# Designing a minibinder for a bacterial AraC effector-binding domain-containing protein

Target sequence: MVQVALETVTPQVLAAVTDRVQIKDIPTAWEPALYQVKAFLAERTDLGGEGRQVFVYHHPTQRDQPMEIDFGIEVPKPFEPAGAVKCVSTPEGRVASATHIGSLKTLPQTHMAIHQWCAANGHGIGGFSWETYEWGDGPDPIKTEVRYLLR

Starting binder: MTKEERVKRLKELSKLINELMEKVEEKDNMEFIGFALAYLAYYYATDENGSLEDAKKEIKEIIKN

Here is the predicted structure of the unmutated complex.
Amino acid sequence: MVQVALETVTPQVLAAVTDRVQIKDIPTAWEPALYQVKAFLAERTDLGGEGRQVFVYHHPTQRDQPMEIDFGIEVPKPFEPAGAVKCVSTPEGRVASATHIGSLKTLPQTHMAIHQWCAANGHGIGGFSWETYEWGDGPDPIKTEVRYLLR
Amino acid sequence: MTKEERVKRLKELSKLINELMEKVEEKDNMEFIGFALAYLAYYYATDENGSLEDAKKEIKEIIKN
Repeated sequence: MVQVALETVTPQVLAAVTDRVQIKDIPTAWEPALYQVKAFLAERTDLGGEGRQVFVYHHPTQRDQPMEIDFGIEVPKPFEPAGAVKCVSTPEGRVASATHIGSLKTLPQTHMAIHQWCAANGHGIGGFSWETYEWGDGPDPIKTEVRYLLR
Repeated sequence: MTKEERVKRLKELSKLINELMEKVEEKDNMEFIGFALAYLAYYYATDENGSLEDAKKEIKEIIKN
């Protein structure tokens, strides 16, 4: 059962490659972008080693516009951009959040639970959402924290 | 549109997404499509002029790919 919570969050700094993609192309866009970030962090031991993968979605104002996505990894401090890799931050403020336990195949359920909760409780979505991934280890399931910035 | 109607539309689209995603195989590369499907559902469910049937058609096309 997905539990939706109101939280107030602070920014998390990311090393990210940003791309503008059509929805249908997300399945093929993420890996090349994330690979560039991983390669950059392999050269920067002061930034790497313990960050979680974070994808930040900038919601388009019209459905047919490409979606802007930051394909990122958490870093402990700001840094100067290098090539396609830039320093960005997750949004701050009030969010609707939920933790997804298990396969990413069922991740739409958690997004939809947040949307349903926001609609039922009169909350508007503020143009950003992001996913923070915690990969499982042995018997531990994958966990994905899903957050939507509220208006 | 009322809150109740938005929730009803979102629940109907959620059911469709769940049914279609249950059939997706690992080789279909659908790990990170979850936000995009939910975004489409949200867009159509909250647009006063939105067509629930168009939403269903678009969702089916994306997952079928």

Every structure and outcome here is a computed prediction, with nothing measured in a lab.

## Step 1: L37K

Q: What does L37K do to the predicted strength of the complex?

A: It weakens it greatly. Binder L37, in helix 2, only grazes target P108, and the lysine variant cannot be placed reliably on the target. So small a contact hardly explains the loss, though leucine may support the binder's own fold. The starting design remains the reference, the design each new swap is made in and compared with.

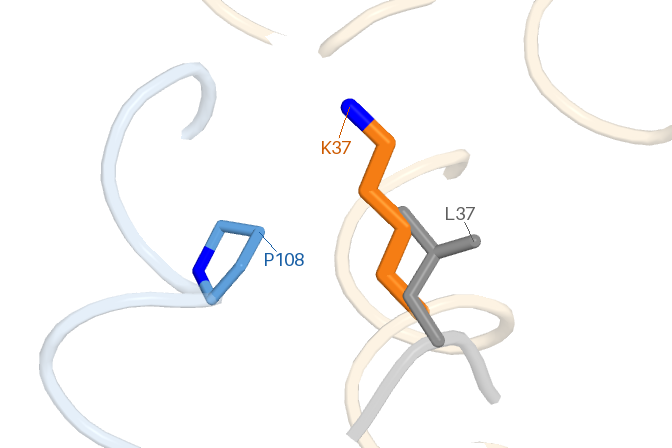
L37K near target P108, with the old side chain gray, the new one orange and the target blue. These views use one predicted model apiece and draw its polar contacts as dashes; the text goes by what most predictions agree on, which may be fewer bonds.

## Step 2: L10W+F32L+F35H

Q: Is L10W+F32L+F35H predicted to bind more tightly than the reference?

A: No, much more weakly. In helix 1, binder W10 keeps target M112 and H115 but loses Q116. Binder loop residue L32 leaves target L104 and Y133 and reaches toward I26 and P27. In helix 2, binder H35 hydrogen-bonds to target S129 and E131 but gives up H59, M67 and Y148. No single swap can be blamed.

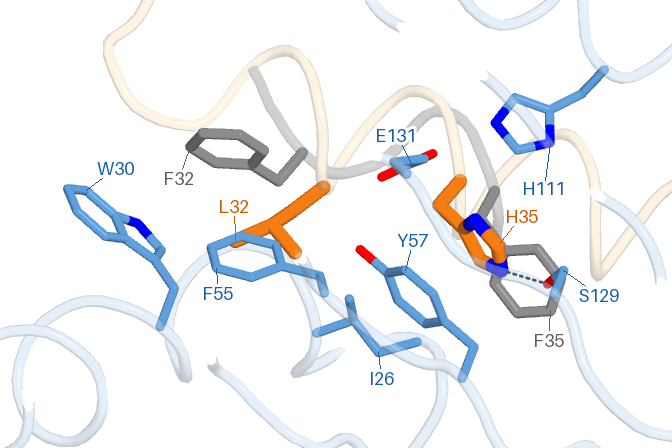
F35H and F32L among target W30, F55, Y57, S129 and E131.

## Step 3: M21I+F32L+F35H

Q: Does M21I+F32L+F35H help, hurt or leave predicted binding alone?

A: It hurts. Binder I21, in helix 1, adds packing against target P108 and a backbone hydrogen bond to K105. Binder L32 shifts as before, and H35 again bonds to target S129 while touching fewer residues than phenylalanine. The loss is milder than in step 2, but neither step isolates the shared swaps.

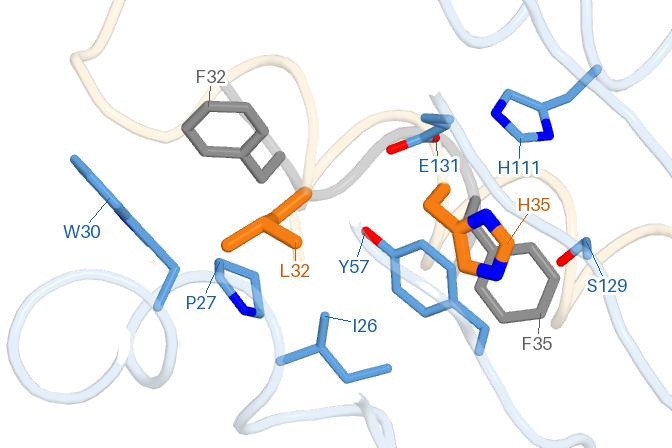
F32L and F35H beside target I26, P27, W30, H111 and S129.

## Step 4: M21W

Q: Does M21W weaken or strengthen the binder's modelled grip?

A: It weakens it sharply. Binder M21 lies against target K105, whereas tryptophan hydrogen-bonds to that residue's backbone and covers target P108. Binder I17 loses P108, and binder L10 loses target M112. The bulky ring may disturb how helix 1 sits.

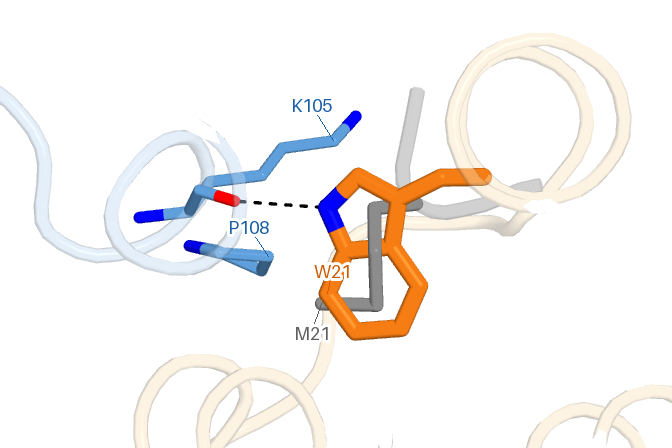
M21W next to target K105 and P108.

## Step 5: I33M

Q: True or false: I33M weakens predicted binding.

A: False, it is predicted to strengthen it. Binder I33, at the start of helix 2, touches only target P27, while methionine also reaches I23 and I26. Binder I62 gains target I23 too. A longer, flexible side chain seems to suit this nonpolar patch. This variant becomes the reference.

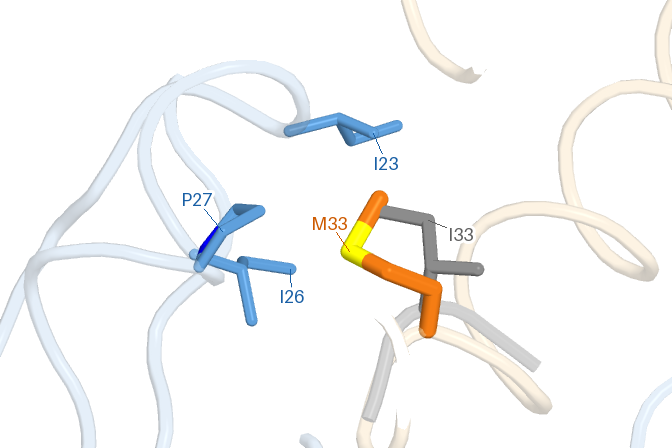
I33M against target I23, I26 and P27.

## Step 6: N29I

Q: What happens to predicted affinity when N29I is introduced?

A: It falls steeply. Binder loop residue N29 rests on target P27, but isoleucine lies against target L104 and K105. Binder F32 also loses target F55, L104 and Y133, suggesting that the nonpolar replacement draws the loop into a poorer arrangement.

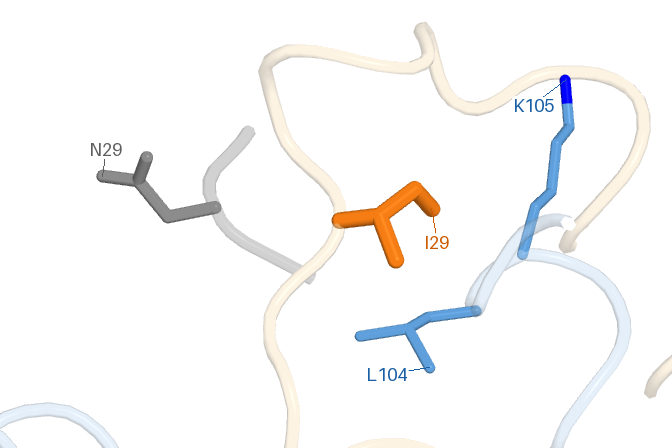
N29I near target L104 and K105, with the old binder laid onto the new pose.

## Step 7: M30S

Q: How does M30S affect the computed strength of the complex?

A: It weakens it greatly. Binder M30, in the same loop, only brushes target P27, and serine makes similarly faint contact with target L104 and K105. Binder M33, however, loses target I23 and I26, so the cost may be indirect, through the shape of the loop.

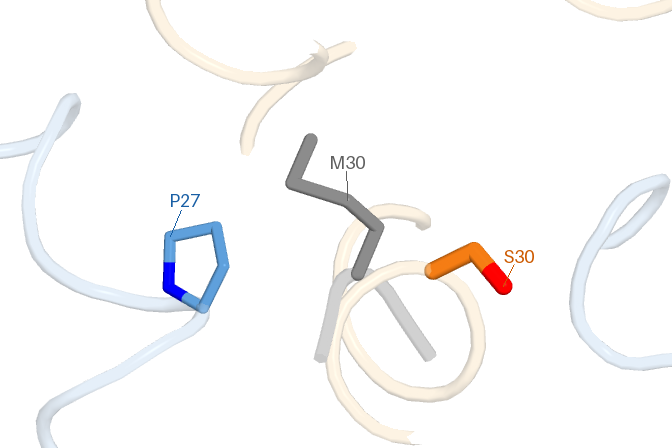
M30S with target P27.

## Step 8: M33Q

Q: Is the M33Q variant expected to bind more tightly than the reference?

A: No, far more weakly. Binder Q33 keeps target P27 but loses I23 and I26. Glutamine is about as long as methionine, so its polar amide is the likely mismatch with these isoleucines.

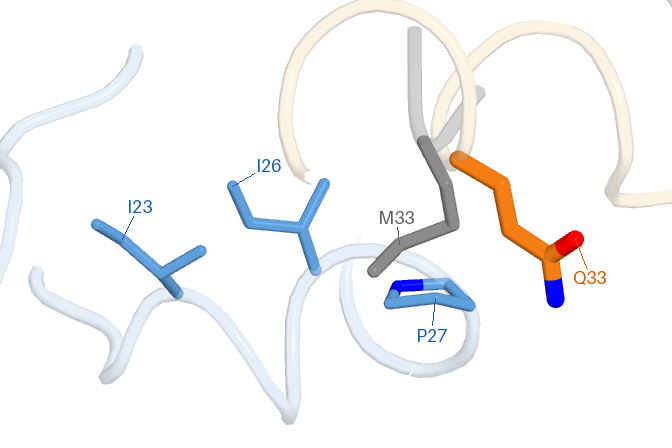
M33Q facing target I23, I26 and P27.

## Step 9: E22Q+F32W+A41M

Q: For predicted binding, is E22Q+F32W+A41M helpful, harmful or neutral?

A: Very harmful. Binder position 22, in helix 1, loses its backbone hydrogen bond to target K105. Binder W32 lies on target I26 and P27, outside the aromatic pocket of target W30, F55, Y133 and W135 that held phenylalanine. In helix 2, binder M41 keeps target M112 and adds H115. Leaving the pocket may matter, but the swaps are not tested separately.

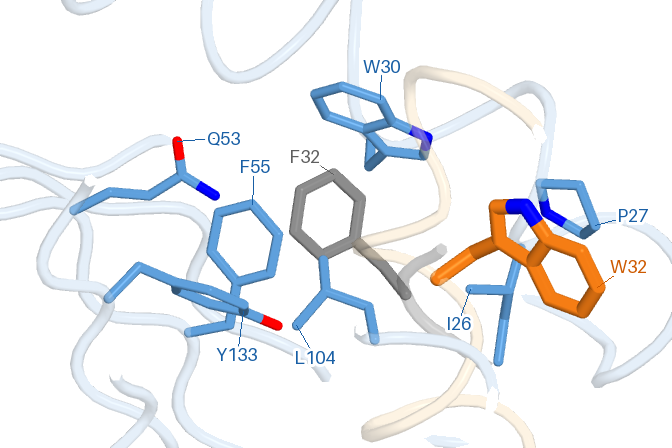
F32W with target I26, P27, W30, F55 and Y133.

## Step 10: S14Y

Q: Does S14Y loosen or tighten the predicted hold on the target?

A: It loosens it considerably. Binder position 14, in helix 1, keeps target M112 and gains a hydrogen bond to H115. Meanwhile binder F32 loses target L104, and binder M33 loses target I23 and I26. Making room for the ring may shift the binder.

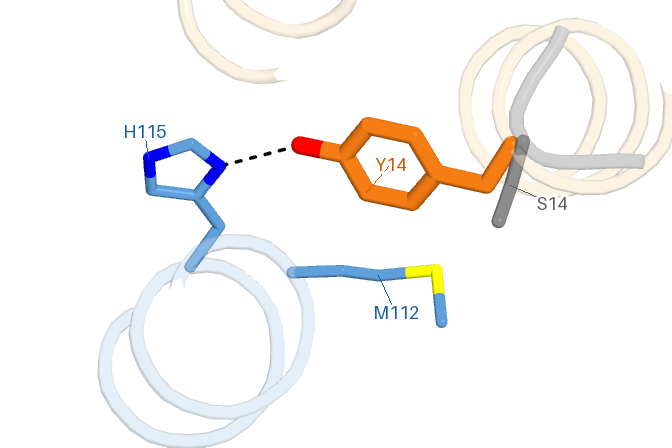
S14Y beside target M112 and H115.

## Step 11: F32Y

Q: True or false: F32Y weakens predicted binding.

A: True, and by a lot. Binder Y32 keeps target W30, F55 and Y133 and hydrogen-bonds to Q53, but loses L104 and W135. Binder M33 and A36 both lose target I23. Accommodating the hydroxyl may cost more in packing than its bond repays.

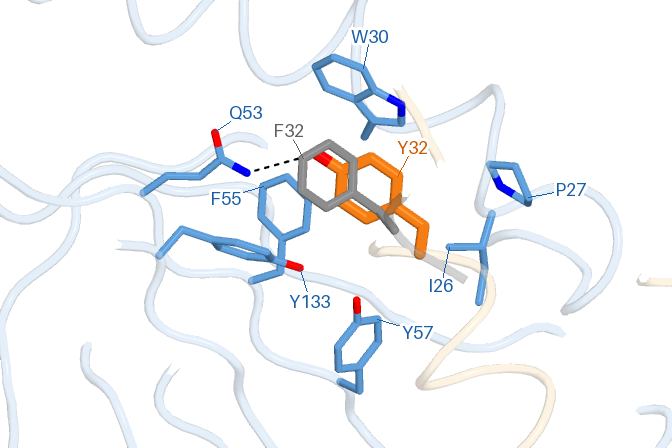
F32Y among target W30, Q53, F55 and Y133.

## Step 12: N29L+F32G+M33A

Q: How does computed affinity respond to N29L+F32G+M33A?

A: It drops sharply. Binder L29 loses target P27 and finds no stable partner, while binder G32 has no side chain for the aromatic pocket. Binder A33 keeps target P27 but falls short of I23 and I26. This step cannot divide the loss among the three.

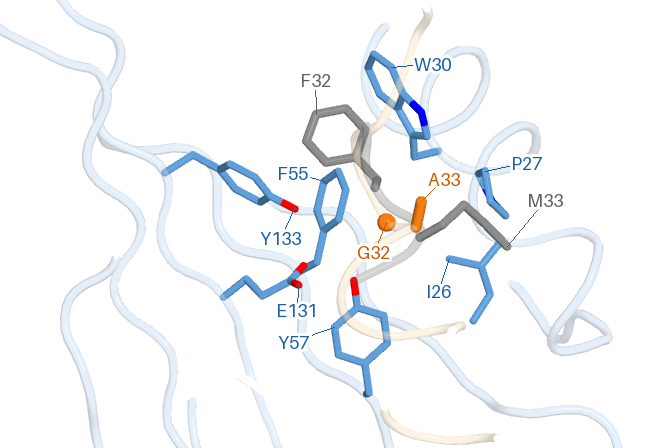
F32G and M33A near target I26, P27, W30 and F55.

## Step 13: F35R

Q: What does F35R do to the modelled strength of the complex?

A: It weakens it greatly. Binder R35 forms a salt bridge with target E131 and a hydrogen bond to Y133, abandoning H59, M67, H111 and Y148. Binder F32 also loses target L104 and W135. A long, charged side chain may be costly to bury here, even with a partner.

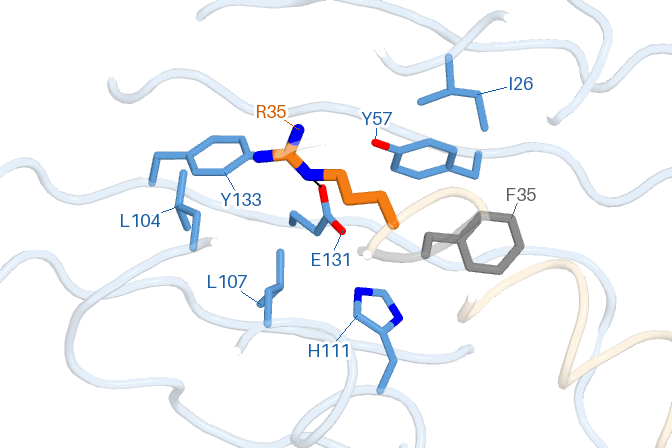
F35R with target Y57, L107, E131 and Y133.

## Step 14: F32G

Q: Is F32G alone predicted to bind more tightly than the reference?

A: Yes. Binder position 32 gives up its pocket contacts, yet binder E26 gains a hydrogen bond to target S103, and binder N29 and M30 meet target W30 and K105, respectively. Binder E31 now occupies the pocket. Glycine's flexibility may let the loop settle better, although binder M33 loses target I23 and I26. The loss in step 12 thus seems to depend on the accompanying swaps. F32G joins the reference.

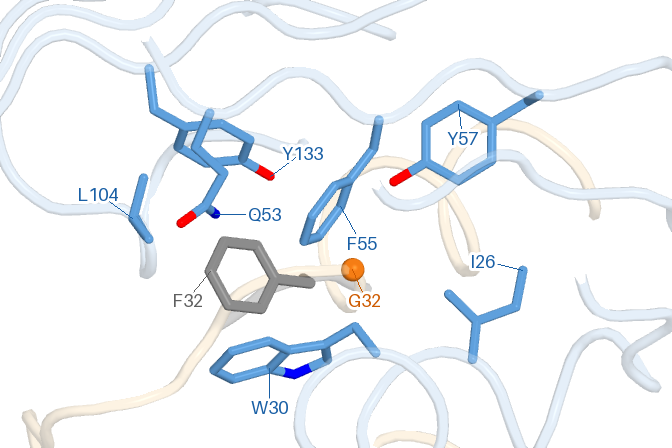
F32G amid target W30, F55, L104 and Y133.

## Step 15: E31F+Y43E+L52K

Q: Does E31F+Y43E+L52K help, hurt or make no difference to predicted binding?

A: It helps. Binder F31 loses glutamate's backbone hydrogen bond to target W30, but keeps the packing against W30, F55, L104, Y133 and W135 and adds Q53. In helix 2, binder E43 largely lets go of target R63, and binder position 52, in helix 3, has no lasting target contact either way. A ring plausibly suits the aromatic pocket better than a carboxylate, though E31F is not tested alone. All three swaps enter the reference.

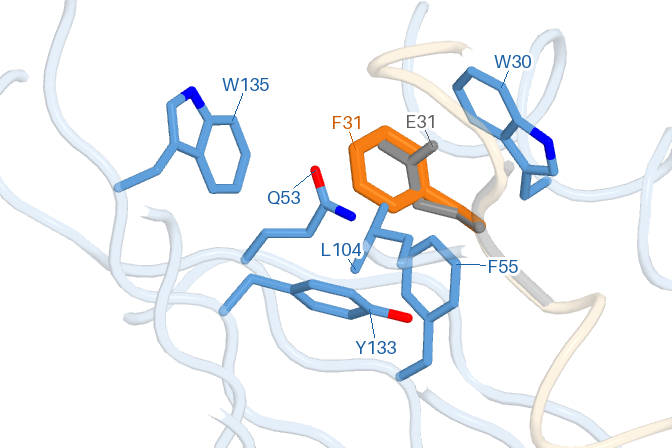
E31F with target W30, Q53, F55, L104, Y133 and W135.

## Step 16: F35A

Q: Does F35A weaken or strengthen the predicted grip?

A: Neither, it is essentially unchanged. Binder A35 keeps target Y57 but loses I26, H59, M67 and H111. Binder L37 and Y39 gain target P108 and P60, respectively, perhaps compensating. The ring seems dispensable in this background, but the reference keeps F35.

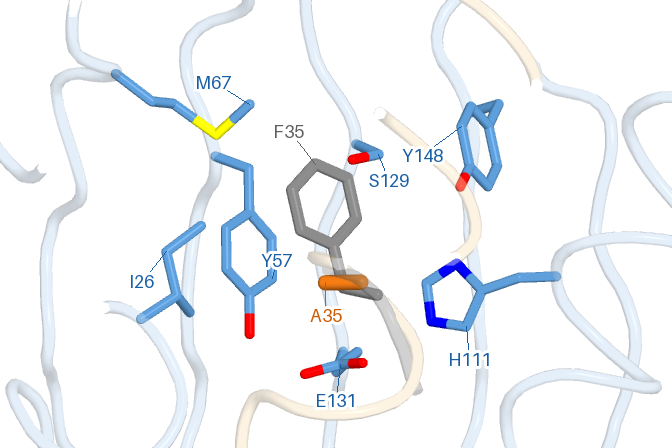
F35A among target I26, Y57, M67 and H111.

## The resulting design

The best design comes from step 15. It carries E31F+F32G+I33M+Y43E+L52K and is predicted to bind far better than the start.

Final binder: MTKEERVKRLKELSKLINELMEKVEEKDNMFGMGFALAYLAYEYATDENGSKEDAKKEIKEIIKN

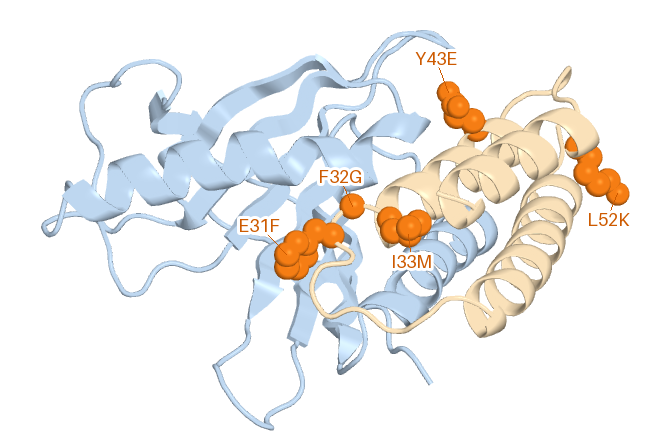
The whole final complex, with the target pale blue, the binder pale orange and side chains that differ from the start as orange spheres.

## What this target wants

The predictions favor a binder loop with glycine at 32 and, probably, phenylalanine at 31 to fill the pocket of target W30, F55, L104, Y133 and W135. They favor keeping binder N29, M30 and L37. At binder 33, methionine beats isoleucine and glutamine, though it ends up touching only target P27.

Two binder helices carry most of the remaining interface. In helix 1, nonpolar L10, I17 and M21 and small S14 follow the target helix from K105 to Q116, and backbone hydrogen bonds hold target K105. In helix 2, small A38 and A41 meet target M112, while binder aromatics Y39 and Y42 cover target M67 and H115, respectively. Binder 35 accepts phenylalanine or alanine in the final background.

The predictions disfavor bulky rings at binder 14 and 21, tyrosine at 32, and the positively charged R35 and K37. They also caution against gaining a hydrogen bond or salt bridge with a larger side chain that disturbs the packing around it.